# A nanobody against a phage head closure protein

The surface that this nanobody covered was a patch of beta strands, with a loop at its margin, on a phage head closure protein from Pedomonas. The target sequence shown may be just one domain of that protein.

Target sequence: MTGAEFLGRMRERVTFEAFTGLDDGLGGVTRGWRRVANGWAAIEMVAVKEETVAQQHARAIRYRLVARKPPGLNPGWRVRWRNRLLGITALADVDGRPELVLLQAREETVS

Starting nanobody: QVQLQESGGGLVQPGGSLRLSCAASGTFDDNSLLGWYRQAPGKERELVASILNNGNADYAESVEGRFTISRDNVKNTLYLQMNSLKPEDTAMYYCRDDDSDSWGQGTQVTVSS

Co-folded model of the target and the binder:
């Protein structure tokens, strides 16, 4: 799949979040997830796995995303999509499109 | 709760410019994602542009390079500068805080020769 094919499918709105240190300028937040970039992504659900997590049976939903690469992107960030939080598990280049990034992500369990 | 009011719409010729404003009744949250949306007749409401407090902005492909979103945290106002307007930009324009359930009343933009 080429970068041009991904661009035509980048219709999902996403926000990238970073876990930051002390920020007592405007909000007084000690540590927390901050929205650091927003953009469009192509999102594909790759697999639904049944896993036992913290003694609970939960589905581990994996996603593949293609987006324009925000400055500073690293695997410690996460992606917010609608009401879902997706932890980044891998980053890869998109052939022929250095401005794009391929993300593998797993939906994070809430609570 | 923050209430939003859009203004600045109007009738303009193709190639013209307009600047939309969105005044808030209170202070925008530091972590808010603010956006402009539009709805053309017979179509669903779509996101046009959005901006974070740190200035990070993004745009729908159809308006990139022509529209500029900005925010003034002193005046608690969101702006959309629209240049090189086309008939396809004709729509009711709304501003929204992404974390809110509320919409403003909208401001009409009509691009017609």
């Amino acid at each position: 799949m080429t970068g041009a094919e991904f661009l035509g499918r980048m219709r999902e709105r996403v926000t990238f979040e970073a876990f930051t240190g002390l920020d007592d300028g405007l909000g007084g937040v000690t540590r927390g997830w901050r929205r650091v970039a927003n953009g469009w992504a192509a999102i594909e659900m790759v697999a639904v796995k049944e896993e036992t997590v913290a003694q609970q049976h939960a589905r581990a939903i994996r996603y593949r995303l293609v987006a324009r690469k925000p400055p500073g992107l690293n695997p410690g960030w996460r992606v917010r999509w609608r009401n879902r939080l997706l932890g980044i598990t891998a980053l890869a280049d998109v052939d022929g499109r250095p401005e794009l990034v391929l993300l593998q992500a797993r939906e994070e369990t809430v609570s | 709760q923050v209430q939003l009011q859009e203004s600045g719409g109007g009738l303009v010729q193709p190639g013209g410019s307009l600047r939309l404003s969105c005044a808030a009744s209170g202070t925008f949250d530091d972590n808010s994602l603010l956006g402009w949306y539009r709805q053309a007749p017979g179509k669903e409401r779509e996101l046009v542009a959005s901006i974070l407090n740190n200035g990070n902005a993004d745009y729908a492909e159809s308006v990139e390079g022509r529209f500029t979103i900005s925010r003034d945290n002193v005046k608690n106002t969101l702006y959309l500068q629209m240049n090189s307007l086309k008939p396809e930009d004709t729509a009711m324009y709304y501003c929204r805080d992404d974390d809110s359930d509320s919409w403003g009343q909208g401001t009409q933009v009509t691009v017609s020769s």

All structures and binding outcomes described here came from computational prediction, and none was measured. In each round, a script made one or more changes to the incumbent, the best design up to that point, and the variant was compared with it. Residues are numbered sequentially along each chain, with no antibody numbering scheme. CDR1, CDR2 and CDR3 are the binder's three recognition loops.

## The binder's CDR loops

Round 1 combined Ser50Asn, Asp58Pro and Tyr59Gln in CDR2: a worse binder, by prediction. Neither the starting design nor the variant could be placed reliably on the target, so no contact explained the decline.

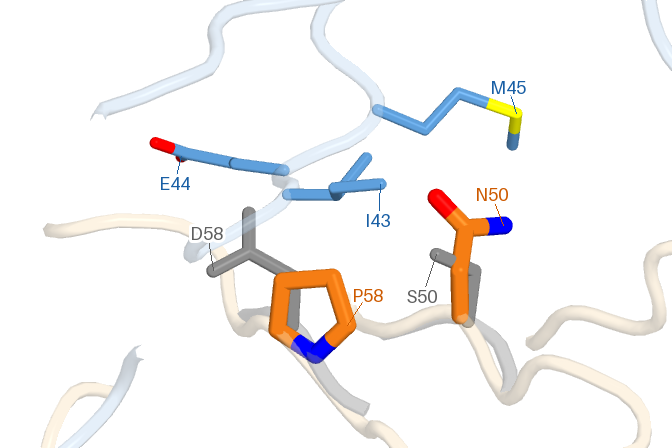
Asp58Pro and Ser50Asn near target Ile43, Glu44 and Met45, with the old binder laid onto the new pose; old side chains are gray, new ones orange and target residues blue. Here and below, any dashes link polar atoms that lie close in one sampled model; a bond that most other predictions lack is treated as absent in the text.

Round 2 tested Ser32Gln in CDR1, and predicted binding worsened. Glutamine reaches farther than serine for hydrogen bonds, but the position of the binder remained uncertain and no partner could be assigned to either residue.

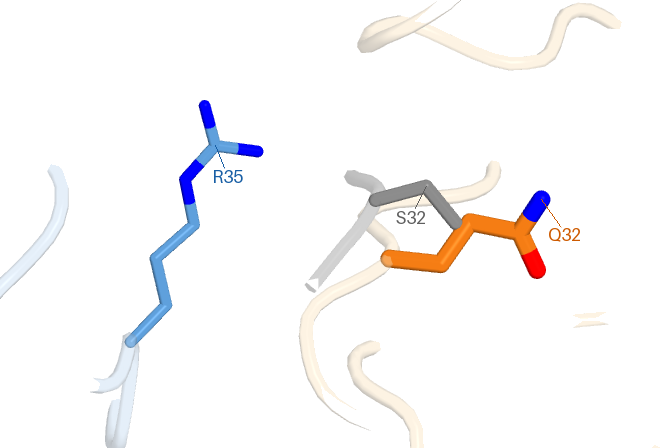
Ser32Gln shown with target Arg35.

Under round 3's Asp30Leu in CDR1 and Leu52Tyr and Asn56Ile in CDR2, the computed affinity moved downward. Two polar side chains became hydrophobic and a leucine gave way to an aromatic ring, without producing a dependable model of the complex.

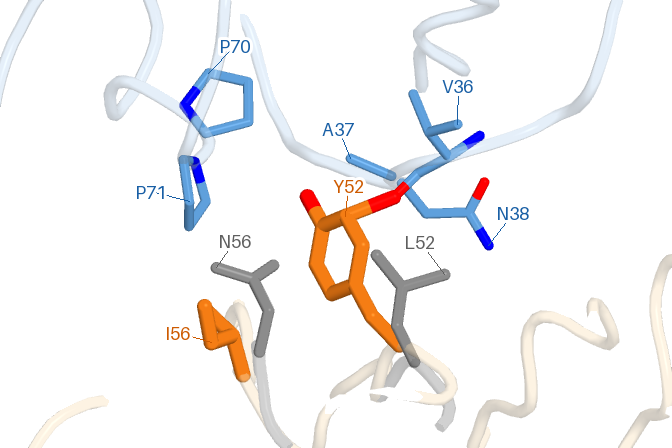
Leu52Tyr and Asn56Ile near target Val36, Ala37 and Asn38, with the old binder laid onto the new pose.

In round 4, under Asp30Glu and Asn31Asp in CDR1 and Ser100Tyr in CDR3, the modelled interface became weaker. CDR1 gained negative charge and CDR3 gained bulk, but with no trustworthy pose their effects could not be traced.

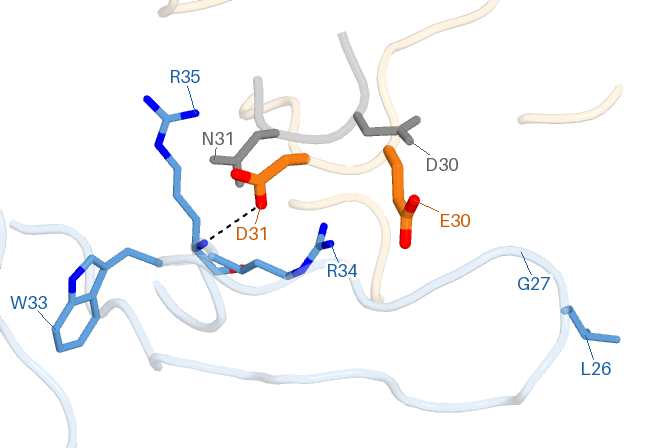
Asn31Asp and Asp30Glu shown with target Trp33, Arg34 and Arg35.

With Leu33Glu in place in round 5, predicted binding was weaker than for the incumbent. This CDR1 change traded a hydrophobic side chain for an acidic one, and the binder still had no well-defined site.

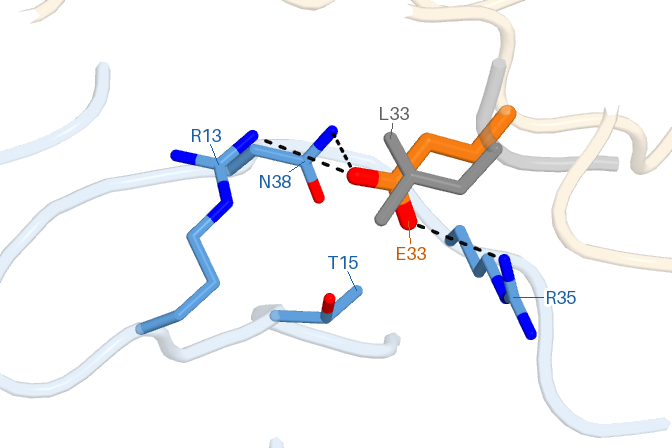
Leu33Glu shown with target Arg13, Thr15, Arg35 and Asn38.

Round 6 modified CDR1 through Asn31Glu, and the expected affinity fell. A neutral amide became a longer, charged side chain. The complex was again too uncertain to supply a reason.

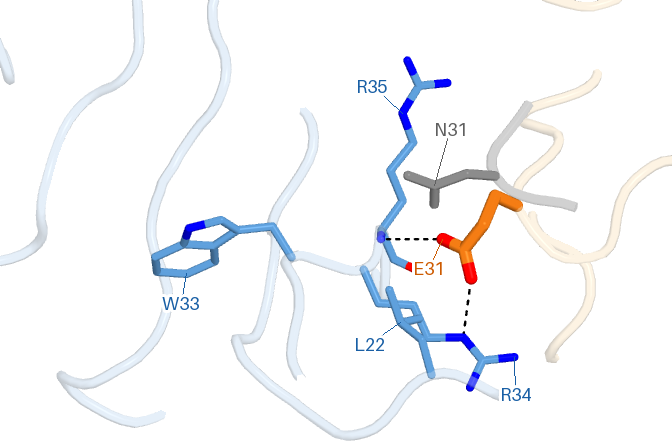
Asn31Glu shown with target Leu22, Trp33, Arg34 and Arg35.

Round 7 brought Asp30Arg: a poorer predicted binder. Reversing this charge in CDR1 left the docking unresolved, and the starting design remained the incumbent.

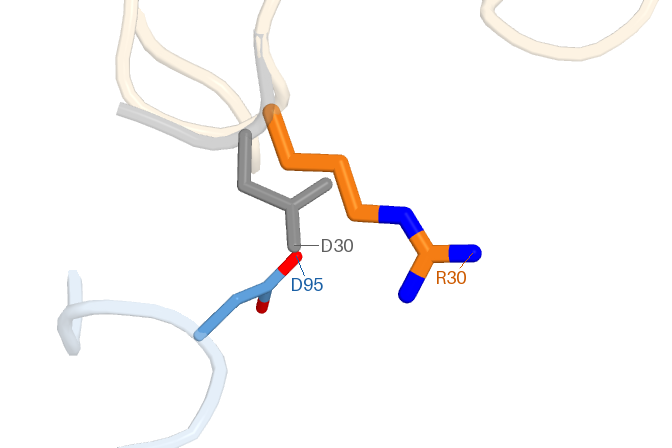
Asp30Arg near target Asp95, with the old binder laid onto the new pose.

## Around binder positions 56 and 33

Round 8 examined Asn56Tyr in CDR2, and predicted binding improved greatly. The binder now took up a credible pose, in which Tyr56 rested against the target's Ala37 and Asn38. Alanine's small side chain leaves room for a broad ring to lie close to the strand, and the ring probably supplied a packing surface that asparagine lacked. As the only change, it earned the credit, and Asn56Tyr was carried forward.

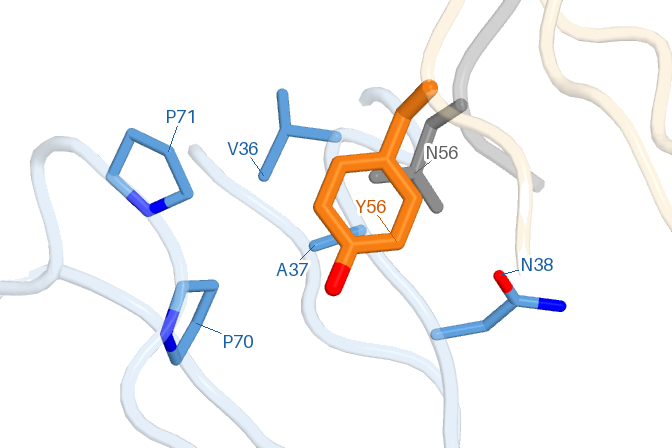
Asn56Tyr shown with target Val36, Ala37, Asn38 and Pro71.

Under Asn31Asp, Ser50Trp and Tyr56Ile in round 9, the predicted affinity dropped steeply. In the incumbent, Asn31 had packed against the target's Leu22 and Arg34 and formed hydrogen bonds to the backbone of its Trp33 and Arg35. Ser50 had hydrogen-bonded to target Asn38, which Tyr56 also touched.

The variant had no reliable pose. Aspartate lacks asparagine's side-chain hydrogen bond donor, tryptophan is far bulkier than serine, and isoleucine has no flat ring. Any of these differences could have been responsible.

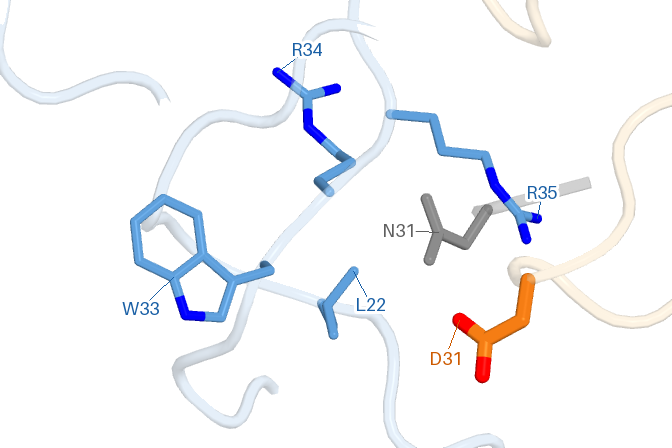
Asn31Asp near target Leu22, Trp33, Arg34 and Arg35, with the variant laid onto the incumbent's pose.

In round 10, under Asp30Arg, Leu52Phe and Asp98Arg, the computed interface became much weaker. Leu52 had lain along the target's Arg35, Val36 and Ala37. Asp30 had only grazed target Leu22 and Asp23, and Asp98 in CDR3 had grazed target Arg35. The variant could no longer be placed with confidence. Added positive charge may have been unwelcome on an arginine-bearing surface, or phenylalanine may have fitted poorly in leucine's place.

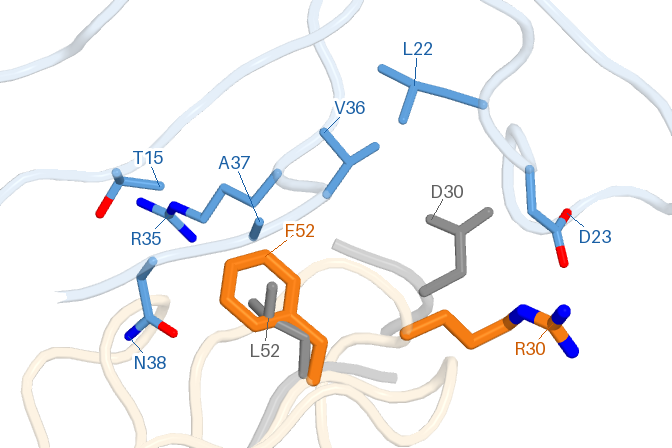
Leu52Phe and Asp30Arg near target Leu22, Asp23, Arg35, Val36 and Ala37, with the variant laid onto the incumbent's pose.

With Leu33Glu, Asp98Glu and Ser100Tyr in place in round 11, predicted binding was stronger than for the incumbent. Leu33 had merely brushed the target's Thr15, Arg35 and Asn38, whereas Glu33 formed hydrogen bonds with Thr15 and Asn38, whose polar groups suit a carboxylate. In CDR3, position 98 lost its light touch on target Arg35, and neither Glu98 nor Tyr100 held a steady contact. Elsewhere, the binder's Leu47, Leu52 and Asp58 gained packing against target Trp40, Asn38 and Arg13, respectively.

Glu33 offered the most visible explanation, but no variant isolated it on this background, and alone it had done worse in round 5. Its value may have depended on Tyr56 or on the accompanying changes. All three changes were carried forward.

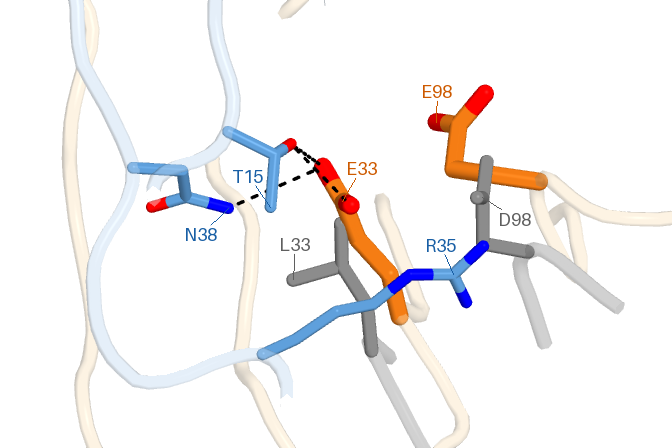
Leu33Glu and Asp98Glu shown with target Thr15, Arg35 and Asn38.

Round 12 altered CDR2 through Tyr56Ser, and the modelled affinity fell sharply. The ring that had covered the target's Ala37 and Asn38 was gone, and the pose became uncertain. Serine retains a hydroxyl group but offers little surface. Together with round 8, this suggested that the ring's packing mattered more than polarity at this position.

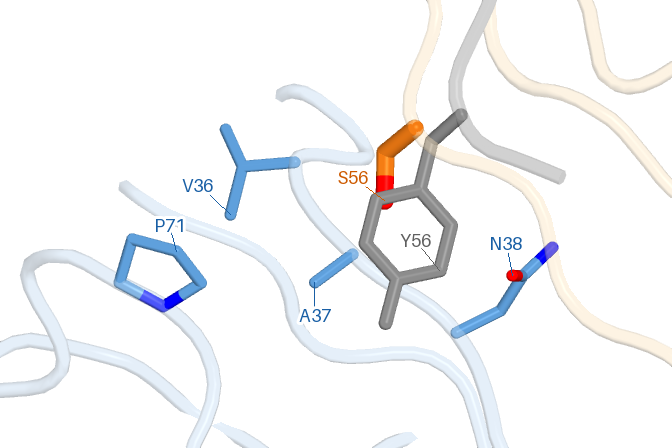
Tyr56Ser shown with target Val36, Ala37, Asn38 and Pro71.

## The loops along the target's Arg34 and Arg35 strand

Round 13 introduced Asp99Gly in CDR3: a worse binder in the prediction. Asp99 had formed a salt bridge, a pairing of opposite charges, with target Arg35, while glycine made no lasting contact. The binder's Glu98 took over that pairing, but Asn31 lost its backbone hydrogen bond to target Arg35 and Glu33 lost its bond to target Thr15. The substitute salt bridge apparently did not preserve the geometry of the surrounding interface.

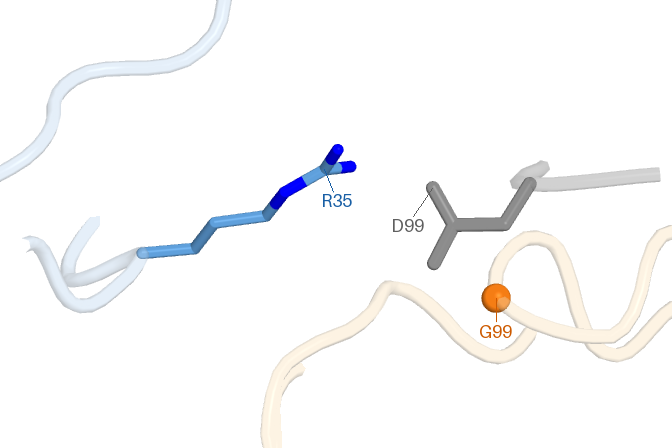
Asp99Gly shown with target Arg35.

Round 14 tested Ser32Asp, Leu52Phe and Asn53Ser together, and predicted binding worsened greatly. Ser32 and Asn53 had been marginal contacts, near target Arg35 and Arg34 respectively, while Leu52 had packed along the target from Arg35 to Asn38. No dependable pose survived. Phenylalanine at this central position was a plausible cause, as in round 10, though it again came with other changes.

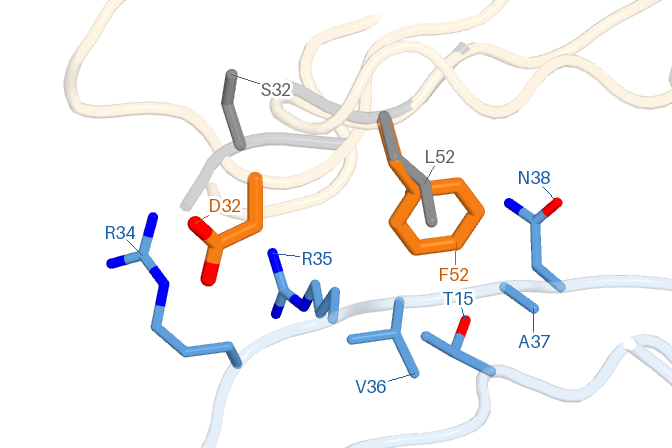
Leu52Phe and Ser32Asp near target Arg34 through Asn38, with the variant laid onto the incumbent's pose.

Under round 15's Asn31Glu, Ser32Trp and Leu52Trp, the expected affinity moved far downward. Asn31 had hydrogen-bonded to the backbone of target Trp33 and Arg35 and packed against target Arg34. Ser32 had skimmed target Arg35, and Leu52 had covered the strand from there onward. The variant's placement was unreliable. Glutamate cannot donate hydrogen bonds as an amide does, and the tryptophans may have crowded the strand, but these effects could not be separated.

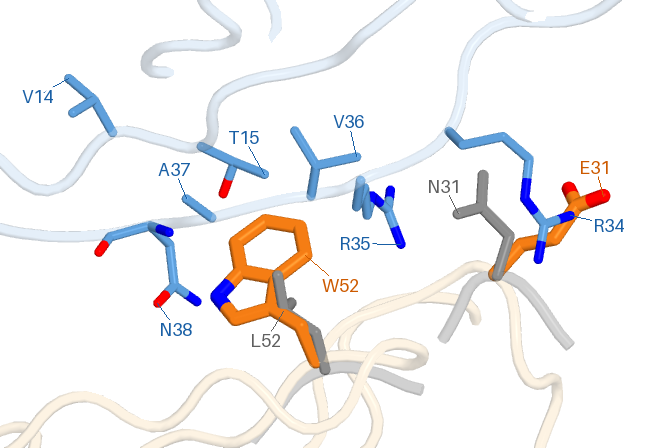
Leu52Trp and Asn31Glu near target Thr15 and Arg34 through Asn38, with the variant laid onto the incumbent's pose.

Under Asn53Ile in round 16, the predicted interface became weaker. Asn53 in CDR2 had made only glancing contact with target Arg34, and isoleucine kept no steady contact at all. The binder's Asp58 also lost its packing against target Arg13. The branched, hydrophobic side chain may have shifted the loop, although the contacts did not show how.

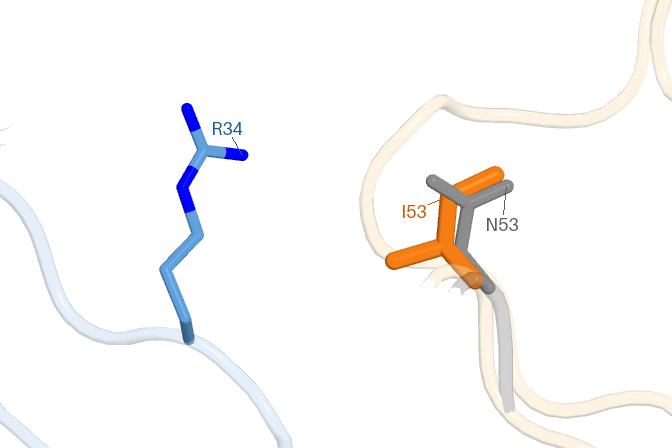
Asn53Ile shown with target Arg34.

With Asp30Arg in place in round 17, computed binding was weaker than for the incumbent. In the design inherited from round 11, Asp30 had formed both a salt bridge and a backbone hydrogen bond with target Arg34. Arg30 kept neither. Setting one positive charge near another was the likely cost, and because this change came alone, it supported keeping the acid.

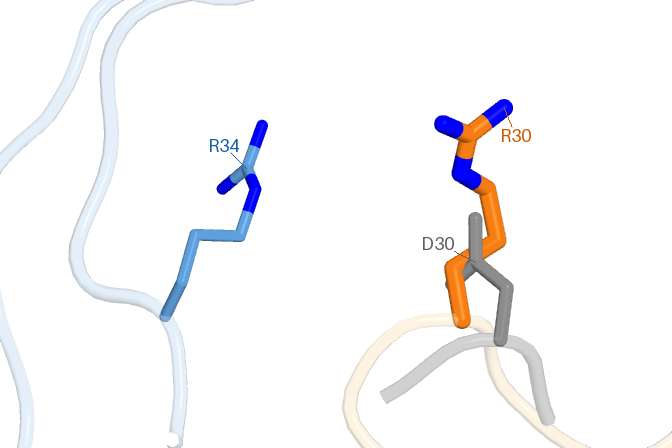
Asp30Arg shown with target Arg34.

Round 18 modified CDR2 through Leu52Tyr, Tyr56Ile and Tyr59Met, and the predicted affinity fell a long way. Leu52 and Tyr56 had together covered the target from Arg35 to Asn38, while Tyr59 had lightly touched target Trp40. The variant found no convincing pose. Moving the ring from position 56 to 52 probably disrupted this packing, though a contribution from methionine could not be excluded.

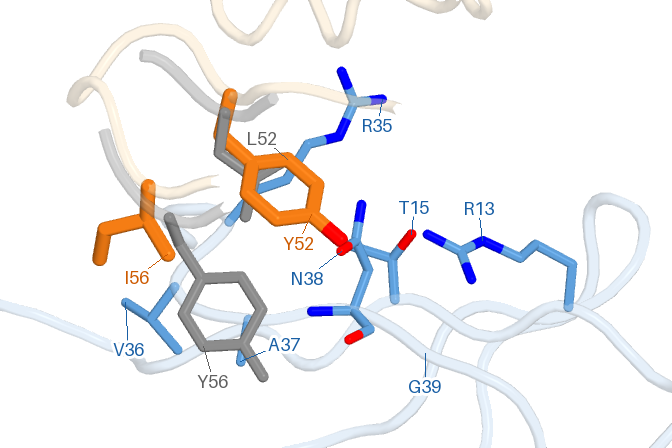
Leu52Tyr and Tyr56Ile near target Arg13 and Arg35 through Gly39, with the variant laid onto the incumbent's pose.

## The complete interface

The best design overall was that of round 11, carrying Leu33Glu, Asn56Tyr, Asp98Glu and Ser100Tyr. It was predicted to bind far better than the starting nanobody, and its modelled interface was moderately confident.

Final nanobody: QVQLQESGGGLVQPGGSLRLSCAASGTFDDNSELGWYRQAPGKERELVASILNNGYADYAESVEGRFTISRDNVKNTLYLQMNSLKPEDTAMYYCRDEDYDSWGQGTQVTVSS

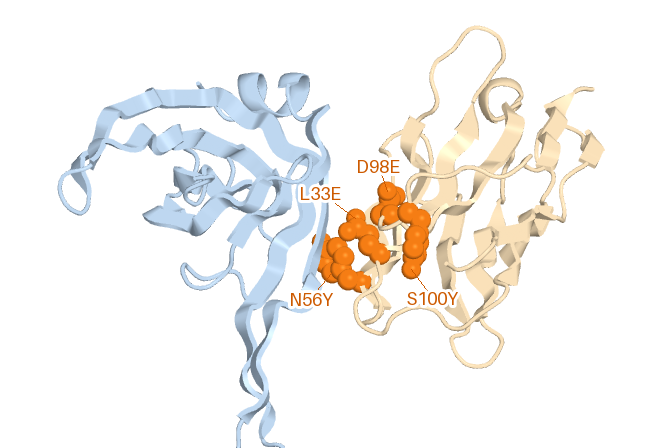
The whole final complex, with the target in pale blue, the binder in pale orange and the side chains that differ from the start as orange spheres.

The predictions favored a binder that followed the target's strand from Trp33 to Trp40. The clearest preference was for tyrosine at binder position 56, over target Ala37 and Asn38, with leucine at position 52 packing beside it. Acidic side chains met the target's arginines: Asp30 paired with Arg34, Asp99 with Arg35 and Asp58 with Arg13, though only the first two were tested by single changes.

Polar residues completed the fit. The binder's Asn31 and Asn54 hydrogen-bonded to the target backbone, Glu33 to target Thr15 and Asn38, and Ser50 to target Arg13 and Asn38. Framework Leu47 packed against target Arg13 and Trp40. Glu98 and Tyr100 had no demonstrated role at the interface.

The predictions argued against a small polar residue at binder position 56, arginine at 30, glycine at 99 and isoleucine at 53. Acids at 31 and aromatic rings at 52 also fared poorly whenever they appeared, although that evidence came from combined changes or uncertain poses.